The target is a protein from Mucilaginibacter annotated as phosphoribosylpyrophosphate synthetase, and the sequence here may be just one domain of it. The binding site combines one face of a helix with neighbouring strands and loops, and the binder is a nanobody (VHH).

Target sequence: MNISSKHHRKLNSAITRRVIELHSKGYDQDFMMQTNRLLCIQNNEDFAASAVQIRVVDQGYDHVDGCFKYIHTIDTFNGQKGVLIADGIFTNAVIH

Starting nanobody: EVQLLESGGGLVQPGGSLRLSCAASGFTFSDYGMSWVRQAPGKGPEWVSGITGEEKIAYYADSVKGRFTISRDNSKNTLYLQMNSLRAEDTAVYYCARLIIGSSLAYLEYRGQGTLVTVSS

Predicted structure:
């Protein structure tokens, strides 16, 4: 269990580091995807996916959930910048 | 129960220094990235600085780089913010926050009342 525990913390550490790095670049809002709409947690404002720019910028394996997590930046047309973490990839283009 | 208790704020003159502390309990402190977030009167929350768990890799908002230093003592479950060269615009309530990485959301979790820093002559 020790090697598995170290491996899990290391992978989670990489996700944590990337998120904190994005915060330092001004992406300090938290977003969640709900049925093709983005919800900003800080103010409960929601956006159609067409009203934001979504870019996947990194990924990491989450051993707690047993899946890859994809780290996205969100830029809204009204100037908010934040992070979306999901177990799938989202973009403004066609969802494949 | 998760607790985050901020302390160390106060009144200080411009150019002065303060050290903030955040005592954490109820979770494995070293497993989590931590951040400082501040809220000035009449303004929204502003992310100030963050630090990773075991590796202690630190990041800063541009507005505080070179003046503030985030650190943590994982053996004491304590997060710190050393603030030097303080300016009037640093006046705010400072909050300690835990970074939560969930299934479909990453967010900063606040549990404390914050600690007030007032920079005034």
């Amino acid at each position: 269990m020790n090697i598995s525990s170290k491996h899990h913390r290391k992978l989670n550490s990489a996700i944590t580091r990337r998120v904190i790095e994005l915060h330092s670049k001004g992406y300090d809002q938290d977003f969640m995807m709900q049925t093709n709409r983005l919800l900003c947690i800080q103010n409960n404002e929601d956006f159609a996916a067409s009203a934001v720019q979504i870019r996947v910028v990194d990924q990491g394996y989450d051993h707690v959930d047993g899946c890859f997590k994809y780290i996205h930046t969100i830029d809204t047309f009204n100037g908010q910048k934040g992070v979306l973490i999901a177990d799938g990839i989202f973009t403004n283009a066609v969802i494949h | 129960e998760v607790q985050l208790l901020e302390s160390g704020g106060g009144l200080v003159q411009p150019g002065g220094s303060l050290r903030l502390s955040c005592a954490a309990s109820g979770f494995t402190f070293s497993d989590y990235g931590m951040s400082w977030v501040r809220q000035a009167p009449g303004k929204g929350p502003e992310w100030v600085s963050g630090i990773t768990g075991e590796e202690k890799i630190a990041y800063y908002a541009d507005s505080v780089k070179g003046r503030f230093t985030i650190s943590r003592d994982n053996s004491k479950n304590t997060l710190y913010l050393q603030m030097n060269s303080l300016r009037a615009e640093d006046t705010a309530v400072y909050y300690c926050a835990r970074l939560i990485i969930g299934s479909s959301l990453a967010y900063l979790e606040y549990r404390g009342q914050g600690t007030l820093v007032t920079v005034s002559s």

Residues are numbered sequentially along each chain, not by an antibody scheme. Nothing here is measured: every structure and every outcome is a prediction.

At the start, the nanobody's CDR2 loop and framework residue Trp47 lie against the target helix, around Arg17, Ile20 and Ser24. Its CDR3 loop reaches from that helix to the target's strand residues Asp30, Met32 and Ile85. Each step makes one swap in the baseline, meaning the best design so far.

## Step 1: G50R

Q: How does binding shift, if at all, with G50R?

A: It is predicted to shift sharply downward. Gly50 in CDR2 only grazes the target's Ile20, and with arginine there, the nanobody has no reliable modelled position. A long, charged side chain probably cannot fit where glycine sits. The baseline keeps Gly50.

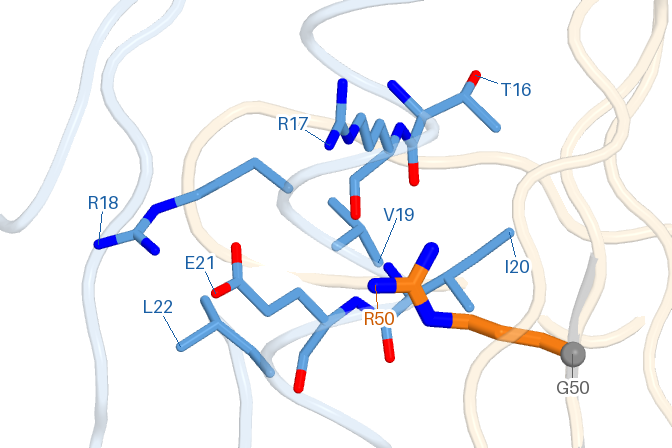
G50R laid onto the earlier design's pose, with the old residue in gray, the new one in orange and target residues Thr16 through Leu22 in blue. The close-ups each come from a single predicted structure, whose polar contacts are dashed; the text counts only contacts that most of the models share.

## Step 2: S104T

Q: Should I expect S104T to boost binding?

A: No, expect essentially no change. Ser104 in CDR3 lightly brushes the target's Phe31, Met32 and Ile85, and threonine does the same. Its extra methyl group seems to find nothing more to grip, so serine stays.

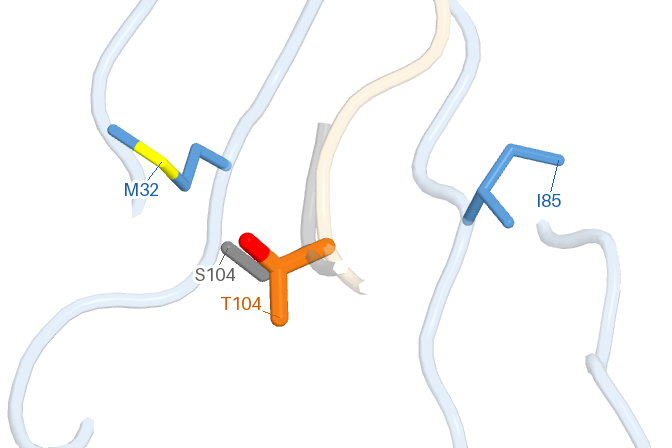
S104T with the target's Met32 and Ile85.

## Step 3: A106V

Q: What is the verdict on A106V: tighter, looser or the same?

A: About the same, by prediction. Either side chain at this CDR3 position rests against the target's Ile85. Elsewhere, binder Ile101 gains contact with target Thr16, while binder Glu54 loses its salt bridge to Arg9 and binder Leu105 its packing against Asp30. These changes may offset one another, and the swap is not kept.

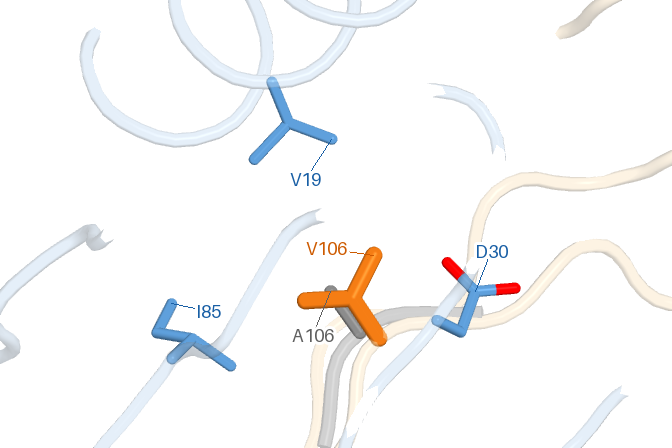
A106V with the target's Val19, Asp30 and Ile85.

## Step 4: Y59T

Q: How does Y59T compare with the baseline in affinity?

A: Its predicted affinity falls far short. Tyr59 in CDR2 lies along the target helix, touching Arg17, Ile20, Glu21 and Ser24. The threonine variant yields no convincing complex, plausibly because a short, branched side chain cannot span the turns that the ring covers. Tyrosine stays.

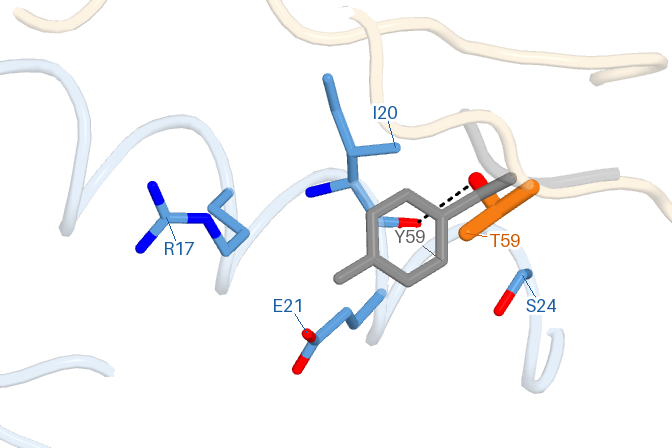
Y59T with the target's Arg17, Ile20, Glu21 and Ser24.

## Step 5: G50S

Q: Which way, if any, does G50S move binding?

A: Steeply downward, in the prediction. Serine is a modest addition to the binder beside the target's Ile20, yet the bound arrangement becomes uncertain. This suggests that position 50 has almost no spare room, or needs glycine's backbone freedom. The swap is dropped.

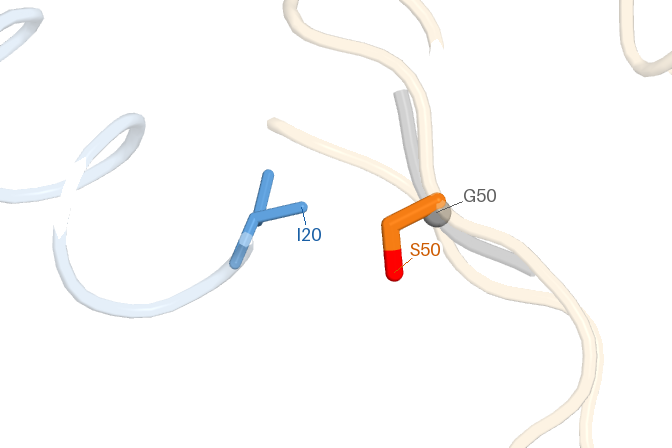
G50S with the target's Ile20.

## Step 6: Y59H

Q: Is Y59H likely to boost binding?

A: No, expect a large decline. Histidine keeps a ring at binder position 59, but tyrosine's broad contact with the target helix gives way to a complex that cannot be placed with confidence. A smaller, more polar ring appears to be a poor substitute, and the baseline stands.

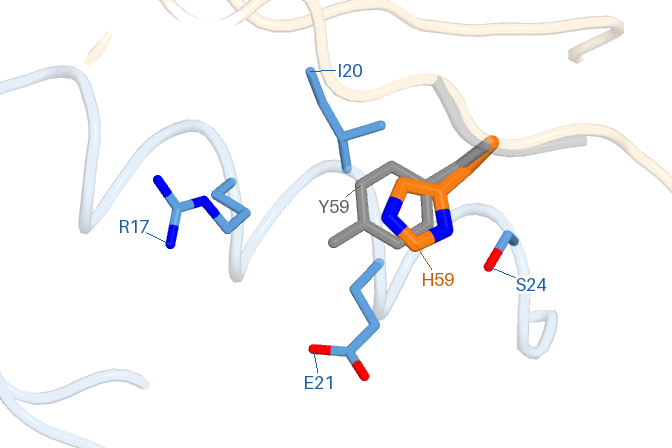
Y59H with target residues Arg17, Ile20, Glu21 and Ser24.

## Step 7: E55S

Q: Does E55S make binding tighter, looser or the same?

A: Much looser, as computed. Glu55 in CDR2 only skims the target's Ser13 and Arg17, yet the serine variant has no dependable docking. Losing a negative charge near the positive Arg17 may matter, though so faint a contact is thin evidence. The swap is set aside.

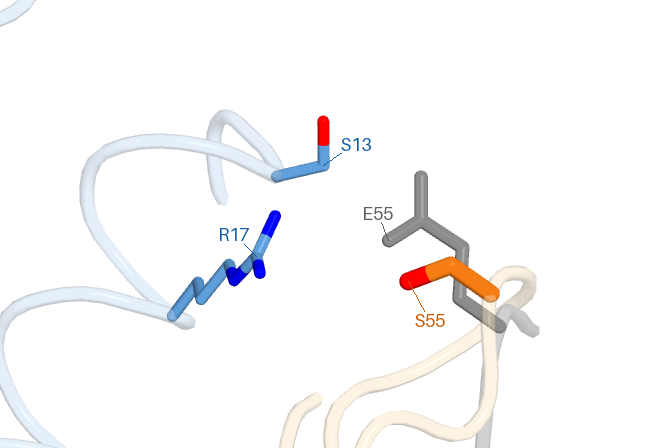
E55S with the target's Ser13 and Arg17.

## Step 8: S103D

Q: How does the affinity of S103D measure up to the baseline?

A: It is predicted to fall short. Ser103 in CDR3 forms a hydrogen bond with the target's Asp65. Aspartate would bring one negative charge up to another, so repulsion is a reasonable guess, although the variant's placement is too uncertain to show it. Serine remains.

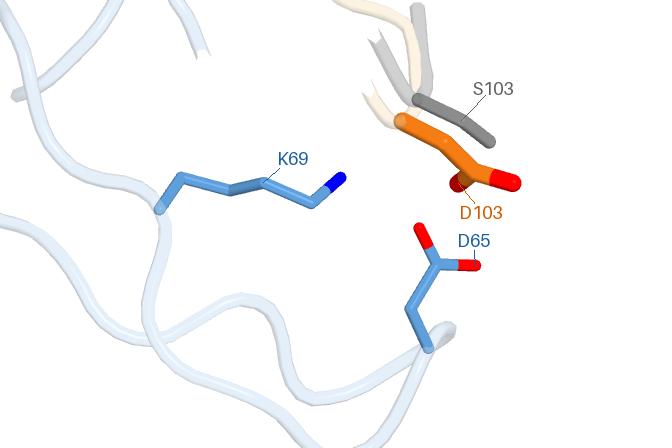
S103D with the target's Asp65 and Lys69.

## Step 9: T52L

Q: Can you tell me how binding shifts, if at all, with T52L?

A: Modelled binding shifts far downward. Thr52 in CDR2 sits against the target's Arg17, whereas the leucine variant finds no trustworthy fit. Leucine is bulkier and lacks the hydroxyl group, and either difference could unsettle this spot. The baseline keeps threonine.

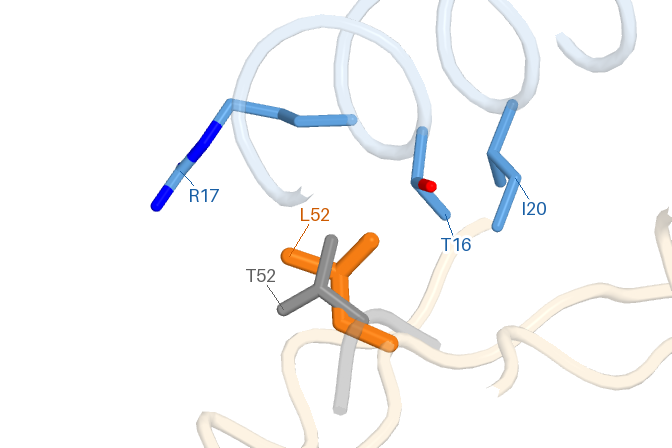
T52L with the target's Thr16, Arg17 and Ile20.

## Step 10: G50M

Q: Should I expect a boost from G50M?

A: No, expect a steep decline. Methionine is flexible and hydrophobic, normally a good partner for a residue like the target's Ile20. Even so, replacing the binder's glycine leaves no well-defined complex, which points to space or backbone shape more than polarity. Glycine stays.

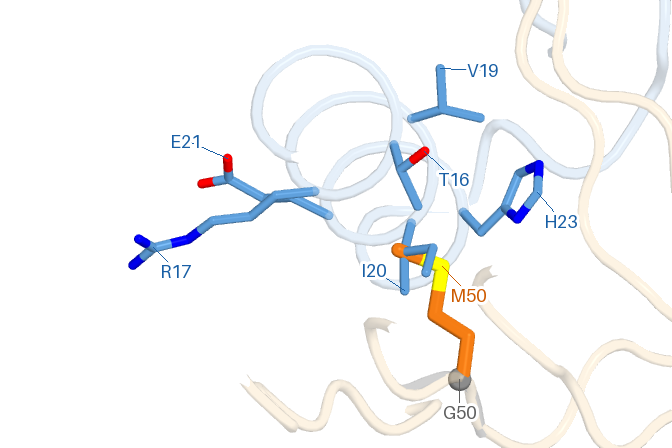
G50M laid onto the earlier design's pose, with target residues including Arg17, Ile20 and His23.

## Step 11: E55D

Q: Tighter, looser or the same: what is the verdict on E55D?

A: Much tighter, according to the prediction, and this becomes the baseline. The binder's Glu55 makes glancing contact with the target's Ser13 and Arg17, while Asp55 has no consistent target contact. The neighbouring Glu54 also loses its salt bridge to target Arg9.

The contacts do not explain the gain. Since serine fares badly here, one possibility is that CDR2 benefits from a negative charge, and more so when it is held on a shorter side chain.

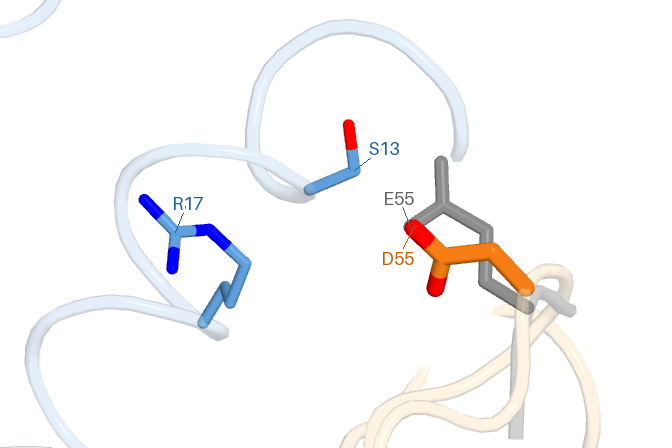
E55D with the target's Ser13 and Arg17.

## Step 12: I51F

Q: How does I51F compare in affinity with the baseline, which now carries Asp55?

A: It falls far short in the prediction. Isoleucine and phenylalanine at this CDR2 position both make only marginal contact with the target's Ile20, so the interface offers no clear reason. The larger ring may disturb the nanobody's own packing. Ile51 is retained.

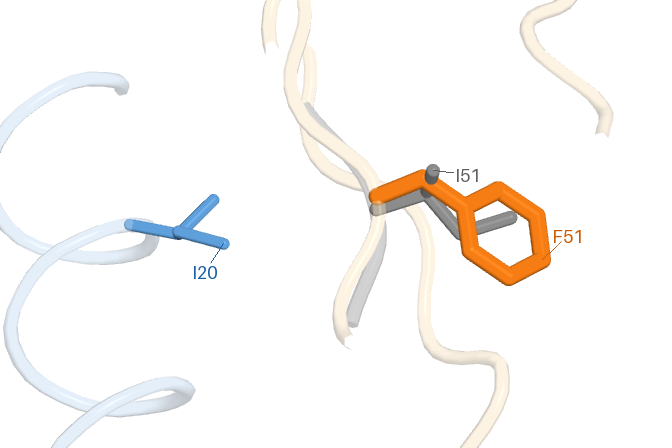
I51F with the target's Ile20.

## Step 13: G53A

Q: Does binding shift with G53A, and in which direction?

A: Computed binding shifts strongly downward. Neither glycine nor alanine at this CDR2 position keeps in contact with the target, so the cause is probably indirect. Glycine allows backbone angles that are costly for other residues, and the loop may depend on them. Gly53 stays.

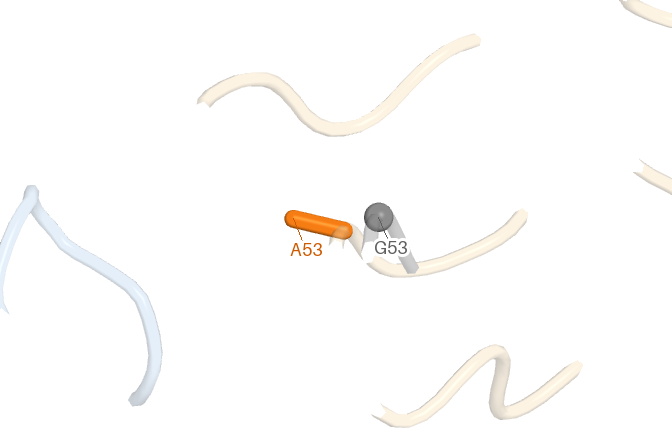
G53A, with no target residue near enough to be drawn.

## Step 14: G50F

Q: Would you expect G50F to boost binding?

A: No, a large decline is predicted. Glycine's light touch on the target's Ile20 gives way to a complex with no settled arrangement. Arginine, serine, methionine and phenylalanine all fare badly at binder position 50, suggesting that simply having a side chain is the problem. The baseline is unchanged.

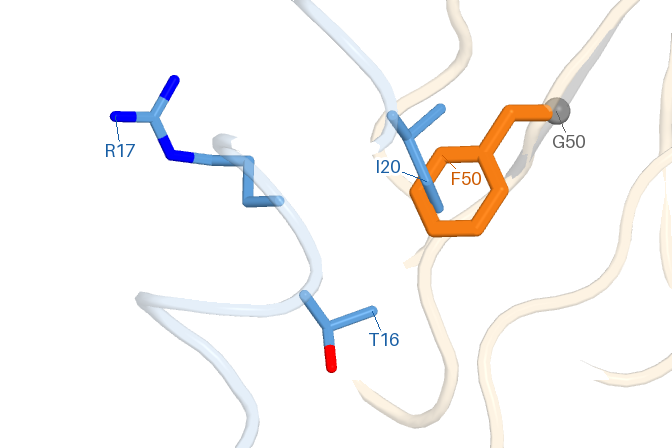
G50F laid onto the earlier design's pose, with the target's Thr16, Arg17 and Ile20.

## Step 15: Y59M

Q: Is binding tighter, looser or the same with Y59M?

A: Looser, as modelled. In the current baseline, Tyr59 forms a hydrogen bond to the target's Arg17 as well as lying against Arg17, Ile20, Glu21 and Ser24. Methionine preserves most of that packing but loses the hydrogen bond and the contact with Ser24. Those losses likely account for the decline, and tyrosine is kept.

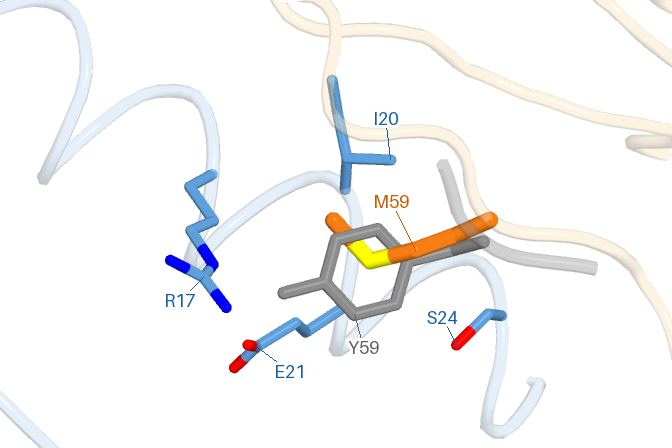
Y59M with the target's Arg17, Ile20, Glu21 and Ser24.

## Step 16: G102T

Q: Where does G102T stand against the baseline in affinity?

A: It is predicted to outperform the baseline, and the swap is kept. Gly102 in CDR3 begins with a backbone hydrogen bond to the target's Lys69, but in the current baseline it only brushes Lys69 and Ile85. Threonine does the same, so these contacts leave the gain unexplained. Its branched side chain may restrict the loop to a useful shape.

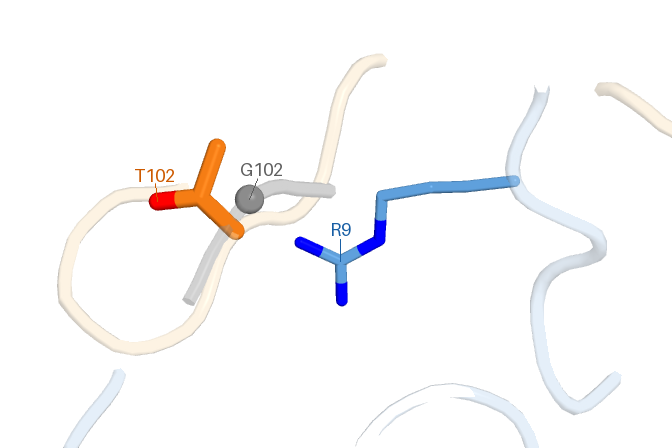
G102T with the target's Arg9.

## The resulting design

The best design overall is E55D+G102T. It is predicted to bind far better than the starting nanobody, and its interface is modelled with confidence.

Final nanobody: EVQLLESGGGLVQPGGSLRLSCAASGFTFSDYGMSWVRQAPGKGPEWVSGITGEDKIAYYADSVKGRFTISRDNSKNTLYLQMNSLRAEDTAVYYCARLIITSSLAYLEYRGQGTLVTVSS

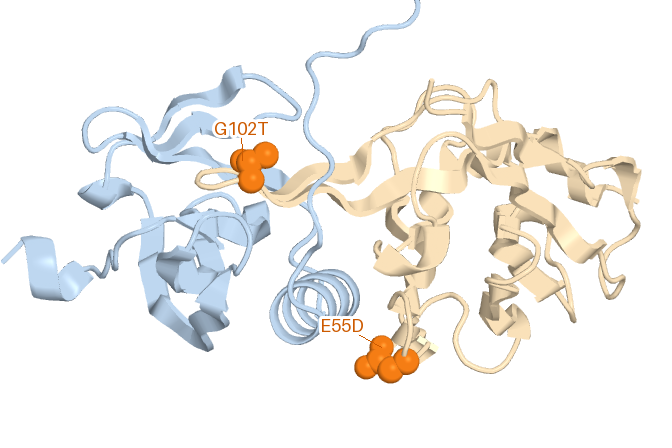
The whole final complex, with the target in pale blue, the binder in pale orange and the side chains changed by E55D+G102T as orange spheres.

## What this target wants from a binder

The predictions favor broad coverage of the target helix. The binder's Tyr59 supplies a large ring across Arg17, Ile20, Glu21 and Ser24, plus a hydrogen bond to Arg17, and threonine, histidine and methionine all do worse. Binder Thr52 and Ile57 also meet Arg17, while Trp47, Leu99, Ile101 and Leu108 add hydrophobic packing along the helix. Beside it, binder Leu105 covers the target's Asp30, Met32 and Ile41, with Tyr107 also against Asp30. Of these binder positions only 52 and 59 are varied, so the roles of the others rest on modelled contacts alone.

The favored swaps lie at the margins of the interface: a short, acidic aspartate at binder position 55 and a threonine at 102. Slightly larger side chains at 104 and 106 make little difference.

The predictions otherwise favor leaving CDR2 compact, with glycine at 50 and 53. They argue against phenylalanine at 51, leucine at 52 and uncharged serine at 55, and against putting an acid at position 103, near the target's Asp65.